# Reading the interface between a minibinder and a cupin domain

The target was a cupin domain protein from Eubacteriales: MYYVATLENSPWVKTPPPNERILRCLISPELDPTNHDIACGMTELQPGCTSDFRAHDEGEMFICIAGKGHVRVGDDMVEMHPISVVYVPKNTLHQIYSDMDDTFTLLWVLTPPFGGDRMVLEMAKQKDQ

The starting design was a helical minibinder of 79 residues: ERRRLIDAQAAYLAEEIQKQKISSNEEFVRVAREILRGISSPDAREAIDVLIKALQKVAKQNPNLRDGYRQFMKELSRR

This is the structural model for those sequences.
């Protein structure tokens, strides 16, 4: 058995200003109980916006699928365009900066799951209440 | 908290840059480089975040400077 995520069946939330973004959970053990290994989601960061600094116990891979921007990894700045891929080791500070013209769209993959995926799913449930 | 402080510092720096009435990408990059050169503390990570956010705000309000923003970000990406 396998699981297929689409934009239509994937929970999402829009964060408030000033750094508006859409966070979507595509793959998670919370959505597919046969999955024990991995989470995948999507971030759409508005032009000229920035995510918070983050570090977490999961390793995280970012895949740029649209727009342009940068992923800051520790003290390094990594340019991203479609298709660029960067892997951020666990417990490494990172931050995302979008370019000015277009929405910066990244897929993110977390291993192990139950971190960012669970957070997005919880926020999406609260949005519907 | 720390994020609100960084955002406020970025807004202040953006206003200071706007006062210079920069009209060319070359001048925008030069000003950005000058500010970057002044960042030399152990907490440079946050100061660079403040600078990038300030440049984003200026480039949003001044589309003719967006290529300067991109040039500066490209320079930060080279190691």
């Amino acid at each position: 058995m396998y699981y297929v995520a689409t934009l239509e069946n994937s929970p999402w939330v829009k964060t408030p200003p000033p750094n508006e973004r859409i966070l979507r959970c595509l793959i998670s053990p919370e959505l597919d109980p046969t999955n024990h290994d991995i989470a995948c989601g999507m971030t759409e960061l508005q032009p000229g916006c920035t995510s918070d600094f983050r570090a977490h116990d999961e390793g995280e891979m970012f895949i740029c699928i649209a727009g342009k921007g940068h992923v800051r990894v520790g003290d390094d700045m990594v340019e991203m365009h479609p298709i660029s891929v960067v892997y951020v080791p666990k417990n490494t500070l990172h931050q995302i900066y979008s370019d000015m013209d277009d929405t910066f769209t990244l897929l993110w993959v977390l291993t192990p799951p139950f971190g960012g995926d669970r957070m997005v799913l919880e926020m999406a449930k609260q949005k519907d209440q | 908290e720390r994020r609100r402080l960084i955002d406020a510092q970025a807004a202040y720096l953006a206003e200071e840059i706007q006062k210079q009435k920069i009209s060319s990408n070359e001048e925008f990059v030069r000003v950005a480089r000058e500010i970057l050169r002044g960042i030399s503390s152990p907490d440079a990570r946050e100061a660079i975040d403040v600078l990038i956010k300030a440049l984003q705000k200026v480039a949003k309000q001044n589309p003719n400077l967006r290529d300067g923003y991109r040039q500066f970000m490209k320079e930060l990406s080279r190691r």

The site spanned strands and loops of the target. Its strands supplied H70, R72, M77, Q95 and Y97, while its loops supplied G48 to F53, D75 and D99 to D101. The binder met this surface mainly with helices 3 and 4, and helix 1 reached one edge.

All structures and outcomes here were computed, and none was measured in an assay. Each variant was built from and compared with the current lead, the best design up to that point.

## R45L

The swap R45L left predicted binding about the same. On helix 3, arginine had lain against the target's F53, R72 and L93 and formed a salt bridge with its D75. Leucine lost that bridge and the L93 contact but kept the other packing and a backbone hydrogen bond to target R72. The charge appeared dispensable, and the starting design remained the lead.

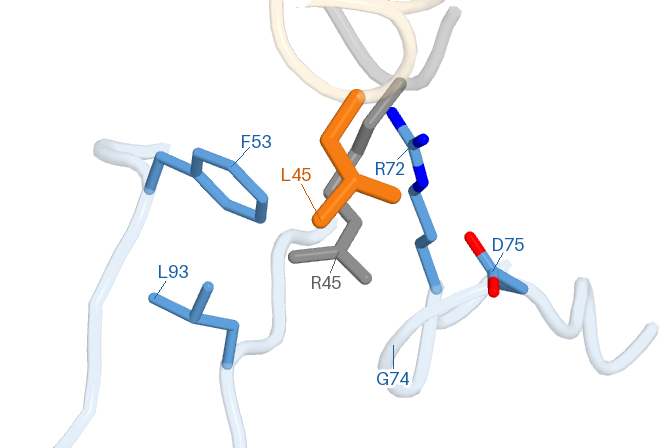
R45L beside target F53, R72, D75 and L93, with the old side chain gray, the new one orange and target residues blue. The close-ups each come from a single predicted structure, whose polar contacts are dashed; only those that persist from model to model count as bonds in the text.

## D49N, I52L, Q56L and M73N

Together, D49N, I52L, Q56L and M73N were predicted to destabilize the complex greatly. Binder D49 had hydrogen-bonded to target Q95 and Y97, and binder I52 had rested on that tyrosine. Binder Q56 had bonded to target T50 and the S98 backbone, while binder M73 had covered target H70 and M77. The variant could not be placed reliably, and no single swap could be blamed.

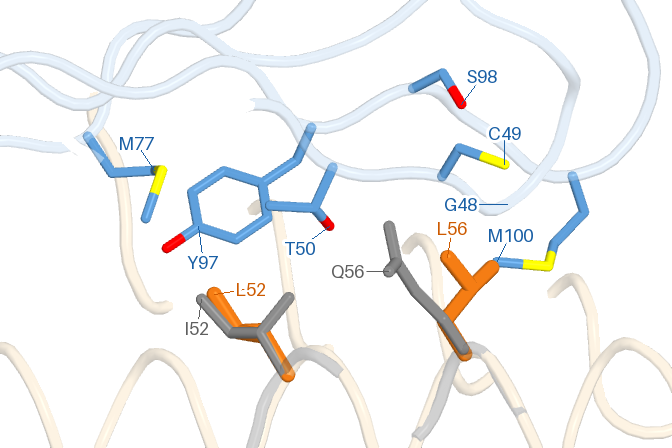
Q56L and I52L, overlaid on the earlier pose, near target T50, Y97, S98 and M100.

## D49R and Q56L

Predicted binding was far weaker with D49R and Q56L, both on helix 3. Leucine cannot make glutamine's side-chain hydrogen bonds, and arginine put a long, positive group where a short acid had met target Q95 and Y97. Either might have mattered, but the model offered no dependable arrangement to inspect.

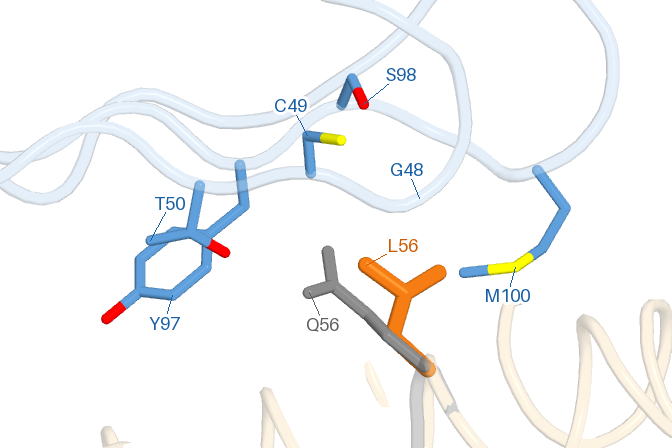
Q56L, overlaid on the earlier pose, near target G48, T50, S98 and M100.

## M73G

On its own, M73G was predicted to impair binding severely. Glycine removed the helix 4 side chain that had lain across target H70 and M77, and it also tends to loosen helices. Lost packing, a less stable helix or both could explain why the complex became uncertain.

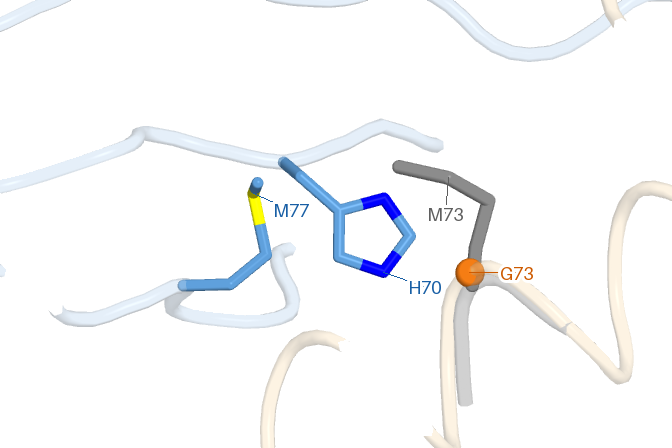
M73G, overlaid on the earlier pose, near target H70 and M77.

## M73F and S77D

Pairing M73F with S77D made predicted binding much weaker, and the binder's placement became unreliable. A rigid ring may have fitted target H70 and M77 less well than flexible methionine. However, aspartate also replaced the serine that had hydrogen-bonded to the same histidine, so the cause stayed open.

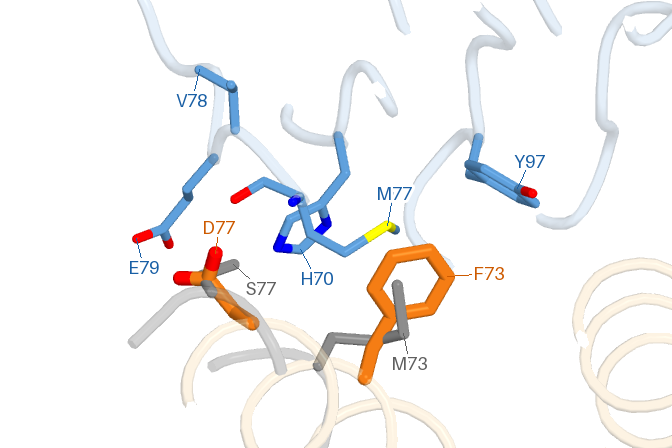
M73F and S77D near target H70, M77, E79 and Y97.

## R79Y

R79Y had little effect on predicted binding and was not kept. At the binder's C-terminus, both arginine and tyrosine only grazed target D76, so there was probably little to gain or lose.

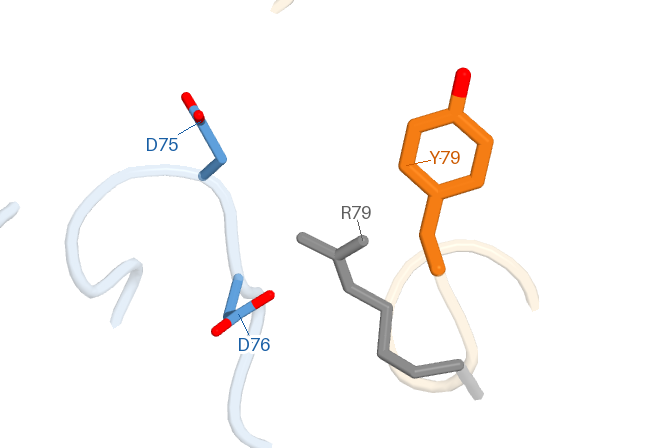
R79Y near target D75 and D76.

## K53A, R70F, L76D and R79Q

The set K53A, R70F, L76D and R79Q was predicted to destabilize the complex sharply, leaving no trustworthy binding geometry. Phenylalanine could not replace binder R70's salt bridges to target D99 and D101. Aspartate put a charge where binder L76 had touched the nonpolar target M77, and alanine shortened a side chain that had reached target T50. Any of these could have contributed.

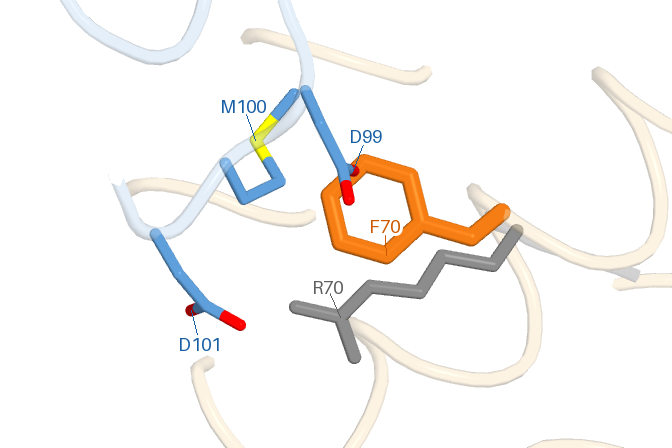
R70F, overlaid on the earlier pose, near target D99, M100 and D101.

## D7Q, I52V, R66S and M73A

With D7Q, I52V, R66S and M73A, predicted binding became far weaker. Binder D7 had been peripheral, but the other swaps shortened side chains that had reached target Y97 (from position 52), M100 and D101 (from 66), and H70 and M77 (from 73). Their combined loss plausibly explained why the model could not settle the binder in place.

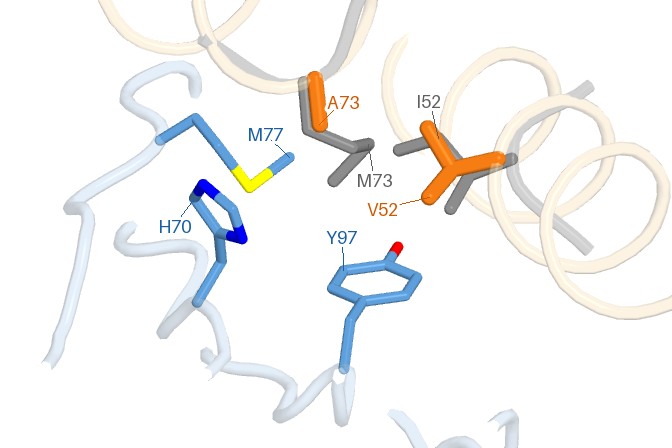
M73A and I52V, overlaid on the earlier pose, near target H70, M77 and Y97.

## R45E and R70K

R45E with R70K left the complex's predicted stability essentially unchanged, and neither was kept. Glutamate brought a like charge near target D75 yet retained packing on target F53 and the backbone bond to target R72. Lysine held the salt bridge to target D101 but lost the one to D99. Both positions seemed tolerant, though opposing effects could have cancelled.

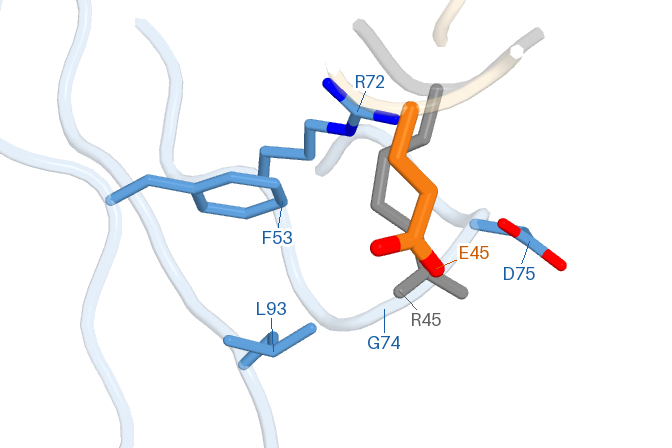
R45E near target F53, R72, D75 and L93.

## R3I and L76H

R3I and L76H together were predicted to impair binding. Isoleucine gave up the salt bridge from helix 1 to target D52, and histidine offered target M77 a more polar partner than leucine. With the resulting structure in doubt, their effects could not be separated.

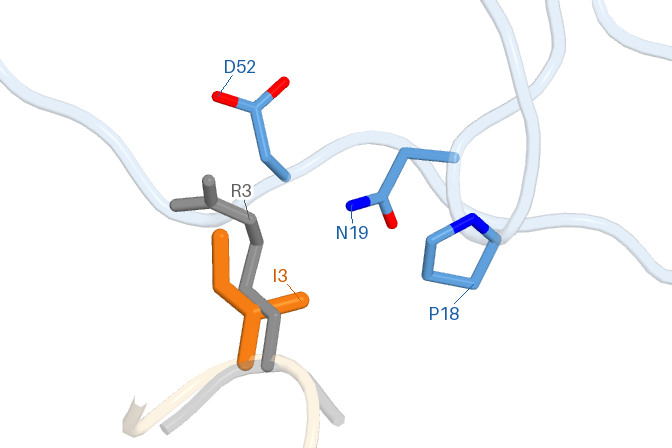
R3I near target P18, N19 and D52.

## R45N, K60M, R66L and M73V

Predicted binding was much weaker after R45N, K60M, R66L and M73V, and no credible complex emerged. Position 45 had already tolerated other residues. Likelier costs were binder K60's hydrogen bond to the target G48 backbone, binder R66's salt bridge to target D101, and the reach of methionine at 73.

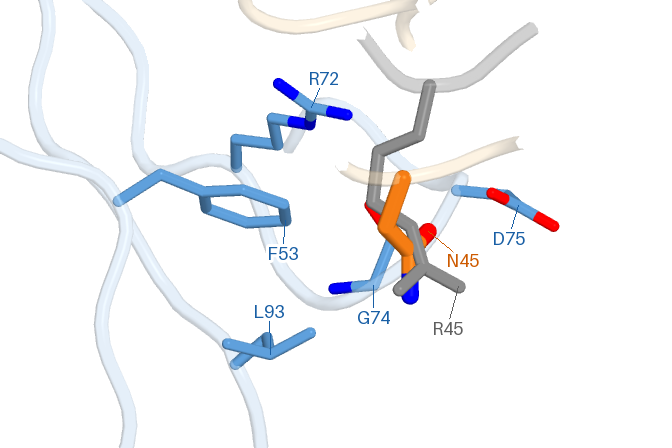
R45N near target F53, R72, D75 and L93.

## D49S and R66K

D49S and R66K were predicted to stabilize the complex, and this variant became the current lead. Serine kept the hydrogen bond to target Q95 but dropped the one to Y97. Lysine preserved arginine's packing on target M100 and its salt bridge to D101. Elsewhere, binder Q56 gained contact with target C49, and binder K60 with target M100. A smaller, neutral residue at 49 may have let helix 3 sit closer, but neither swap was tested alone.

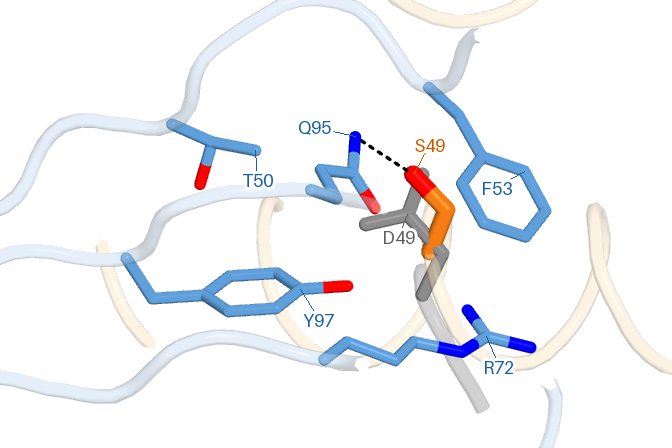
D49S near target T50, F53, R72, Q95 and Y97.

## Y69R

The single swap Y69R was predicted to destabilize the complex greatly. The helix 4 tyrosine had rested against target M100, and aromatic rings pair well with methionine. Arginine probably could not supply the same broad, uncharged face, although its position could not be modelled with confidence.

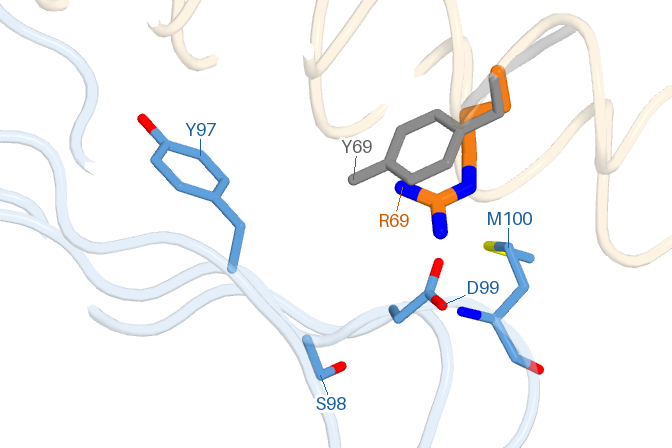
Y69R, overlaid on the earlier pose, near target Y97, S98, D99 and M100.

## R3Q

Predicted binding was stronger with R3Q, which was carried forward. Glutamine gave up the salt bridge to target D52 but still lay against it, and added a hydrogen bond to the target F53 backbone. Binder I6 now touched that phenylalanine, while binder D7 packed against target P18 and hydrogen-bonded to N19. The shorter polar side chain apparently let helix 1 engage more fully.

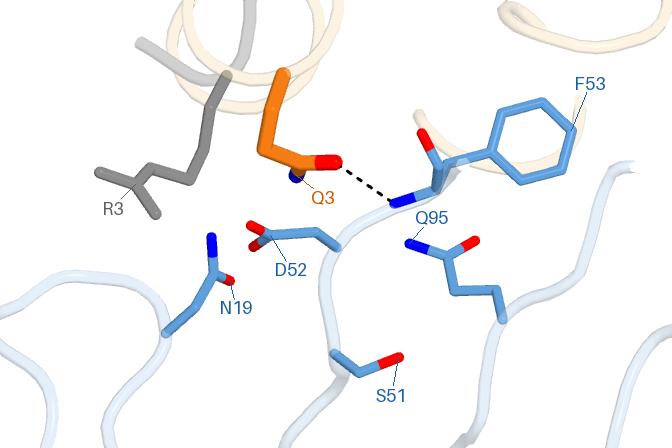
R3Q near target N19, D52, F53 and Q95.

## D7L, Q56H, K60S and M73L

Combining D7L, Q56H, K60S and M73L was predicted to impair binding heavily. The replaced side chains had hydrogen-bonded to target N19 (from position 7) and to the backbone of target C49 and S98 (from 56) and G48 (from 60). Binder M73 had by now also reached target Y97. The model found no convincing fit, so even the mild-looking leucine at 73 could not be judged separately.

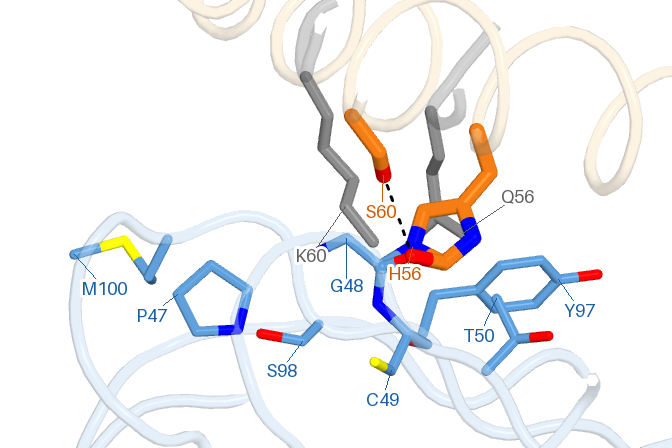
Q56H and K60S near target G48, C49, S98 and M100.

## R2L, Q3K, D7E and I52L

R2L, Q3K, D7E and I52L gave far weaker predicted binding and an uncertain complex. Binder R2 had hardly reached the target, but lysine and glutamate lengthened the helix 1 side chains that bonded to target F53 and N19. Leucine also changed the shape presented to target Y97. A poorer fit in either region was plausible.

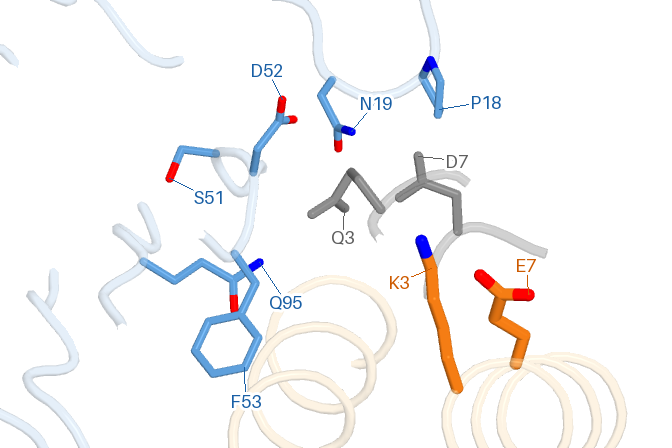
Q3K and D7E, overlaid on the earlier pose, near target P18, N19, D52 and F53.

## F28Y, A44R, R45L and K53Q

F28Y, A44R, R45L and K53Q were jointly predicted to improve binding, and all passed into the current lead. Binder R44 took over the salt bridge to target D75, while binder L45 packed against that residue and target F53. Glutamine at 53 stayed on target T50 and traded a hydrogen bond to target N19 for one to Q95. Binder S49 gained a bond to target R72, and position 28 on helix 2 made no lasting contact before or after.

R45L alone had been neutral in the starting design, so the gain probably depended on the other swaps or on the updated lead.

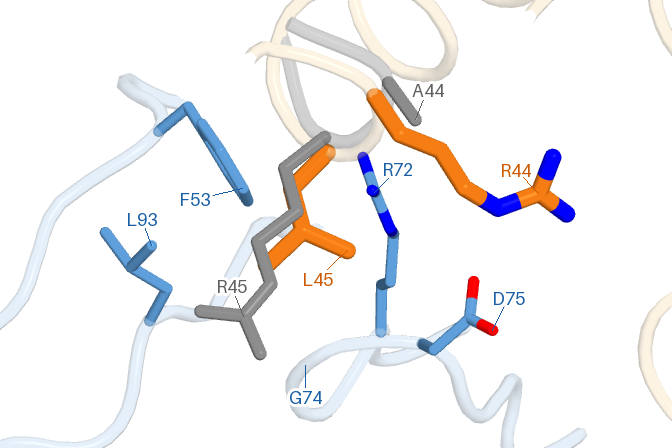
R45L and A44R near target F53, R72, D75 and L93.

## Q3N, L45I, I48G and Y69R

The combination Q3N, L45I, I48G and Y69R was predicted to destabilize the complex severely, with no reliable placement. Y69R had already done so alone and may have sufficed. Glycine also removed binder I48's packing on target R72, while the effects of shortening position 3 and reshaping position 45 remained hidden.

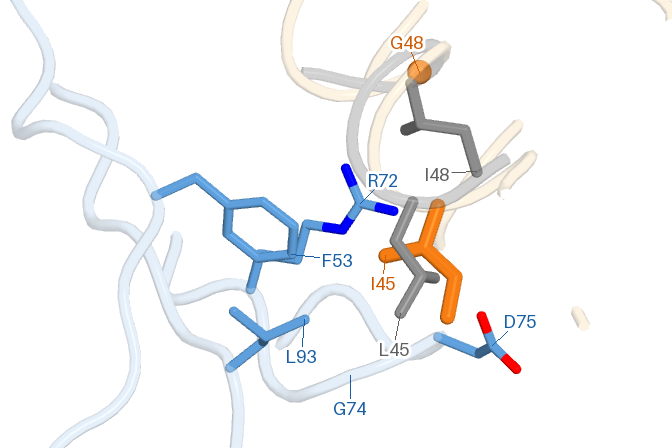
L45I and I48G near target F53, R72, D75 and L93.

## D43E

Predicted binding barely moved with D43E, and the lead stood. Neither acid in this binder loop kept steady contact with the target.

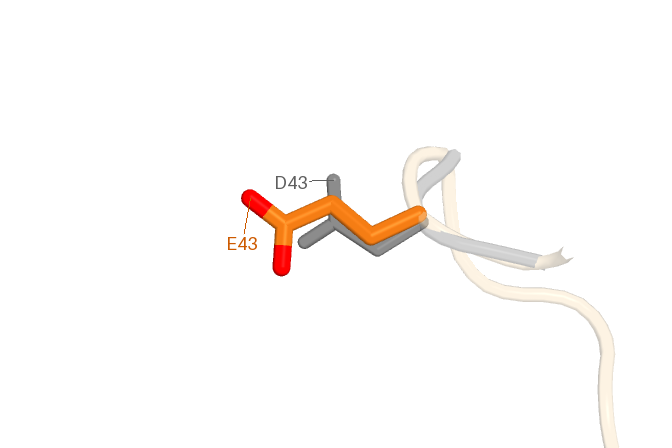
D43E, with no target residue close enough to be drawn.

## The final design

The best design overall carried R3Q, F28Y, A44R, R45L, D49S, K53Q and R66K. Its predicted binding was far stronger than the starting design's, and its interface was modelled with confidence.

Its sequence was: ERQRLIDAQAAYLAEEIQKQKISSNEEYVRVAREILRGISSPDRLEAISVLIQALQKVAKQNPNLKDGYRQFMKELSRR

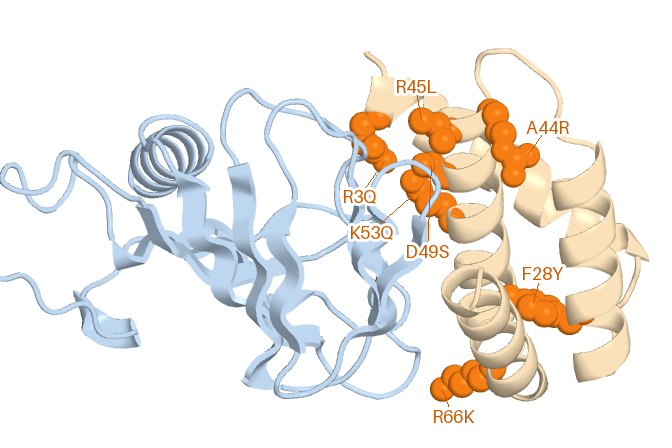
The final complex, with the target pale blue, the binder pale orange and side chains that differ from the start as orange spheres.

## What this target wants from a binder

The predictions favored methionine at binder position 73, against target H70, M77 and Y97, and tyrosine at 69, against target M100. Single swaps showed that both mattered, and every variant that altered either had far weaker predicted binding. Binder I48, I52 and L76 added nonpolar packing, though they were only changed in combinations.

Around that packing, the predictions favored neutral hydrogen-bonding side chains. Glutamine at binder position 3 had the clearest support. Serine at 49 and glutamine at 53, both facing target Q95, arrived with other swaps. Binder Q56 and K60 bonded to the target backbone at C49 and G48, and were replaced only in variants that fared poorly.

The favored design also set positive side chains beside the target's acidic loops: binder R44 at target D75, and binder K66 and R70 at target D99 to D101. Salt bridges were not all essential, since those from binder positions 3 and 45 could be given up. Swaps at the outlying positions 43 and 79 changed little. Above all, the predictions argued against stripping the side chain from position 73 or replacing the ring at 69 with arginine.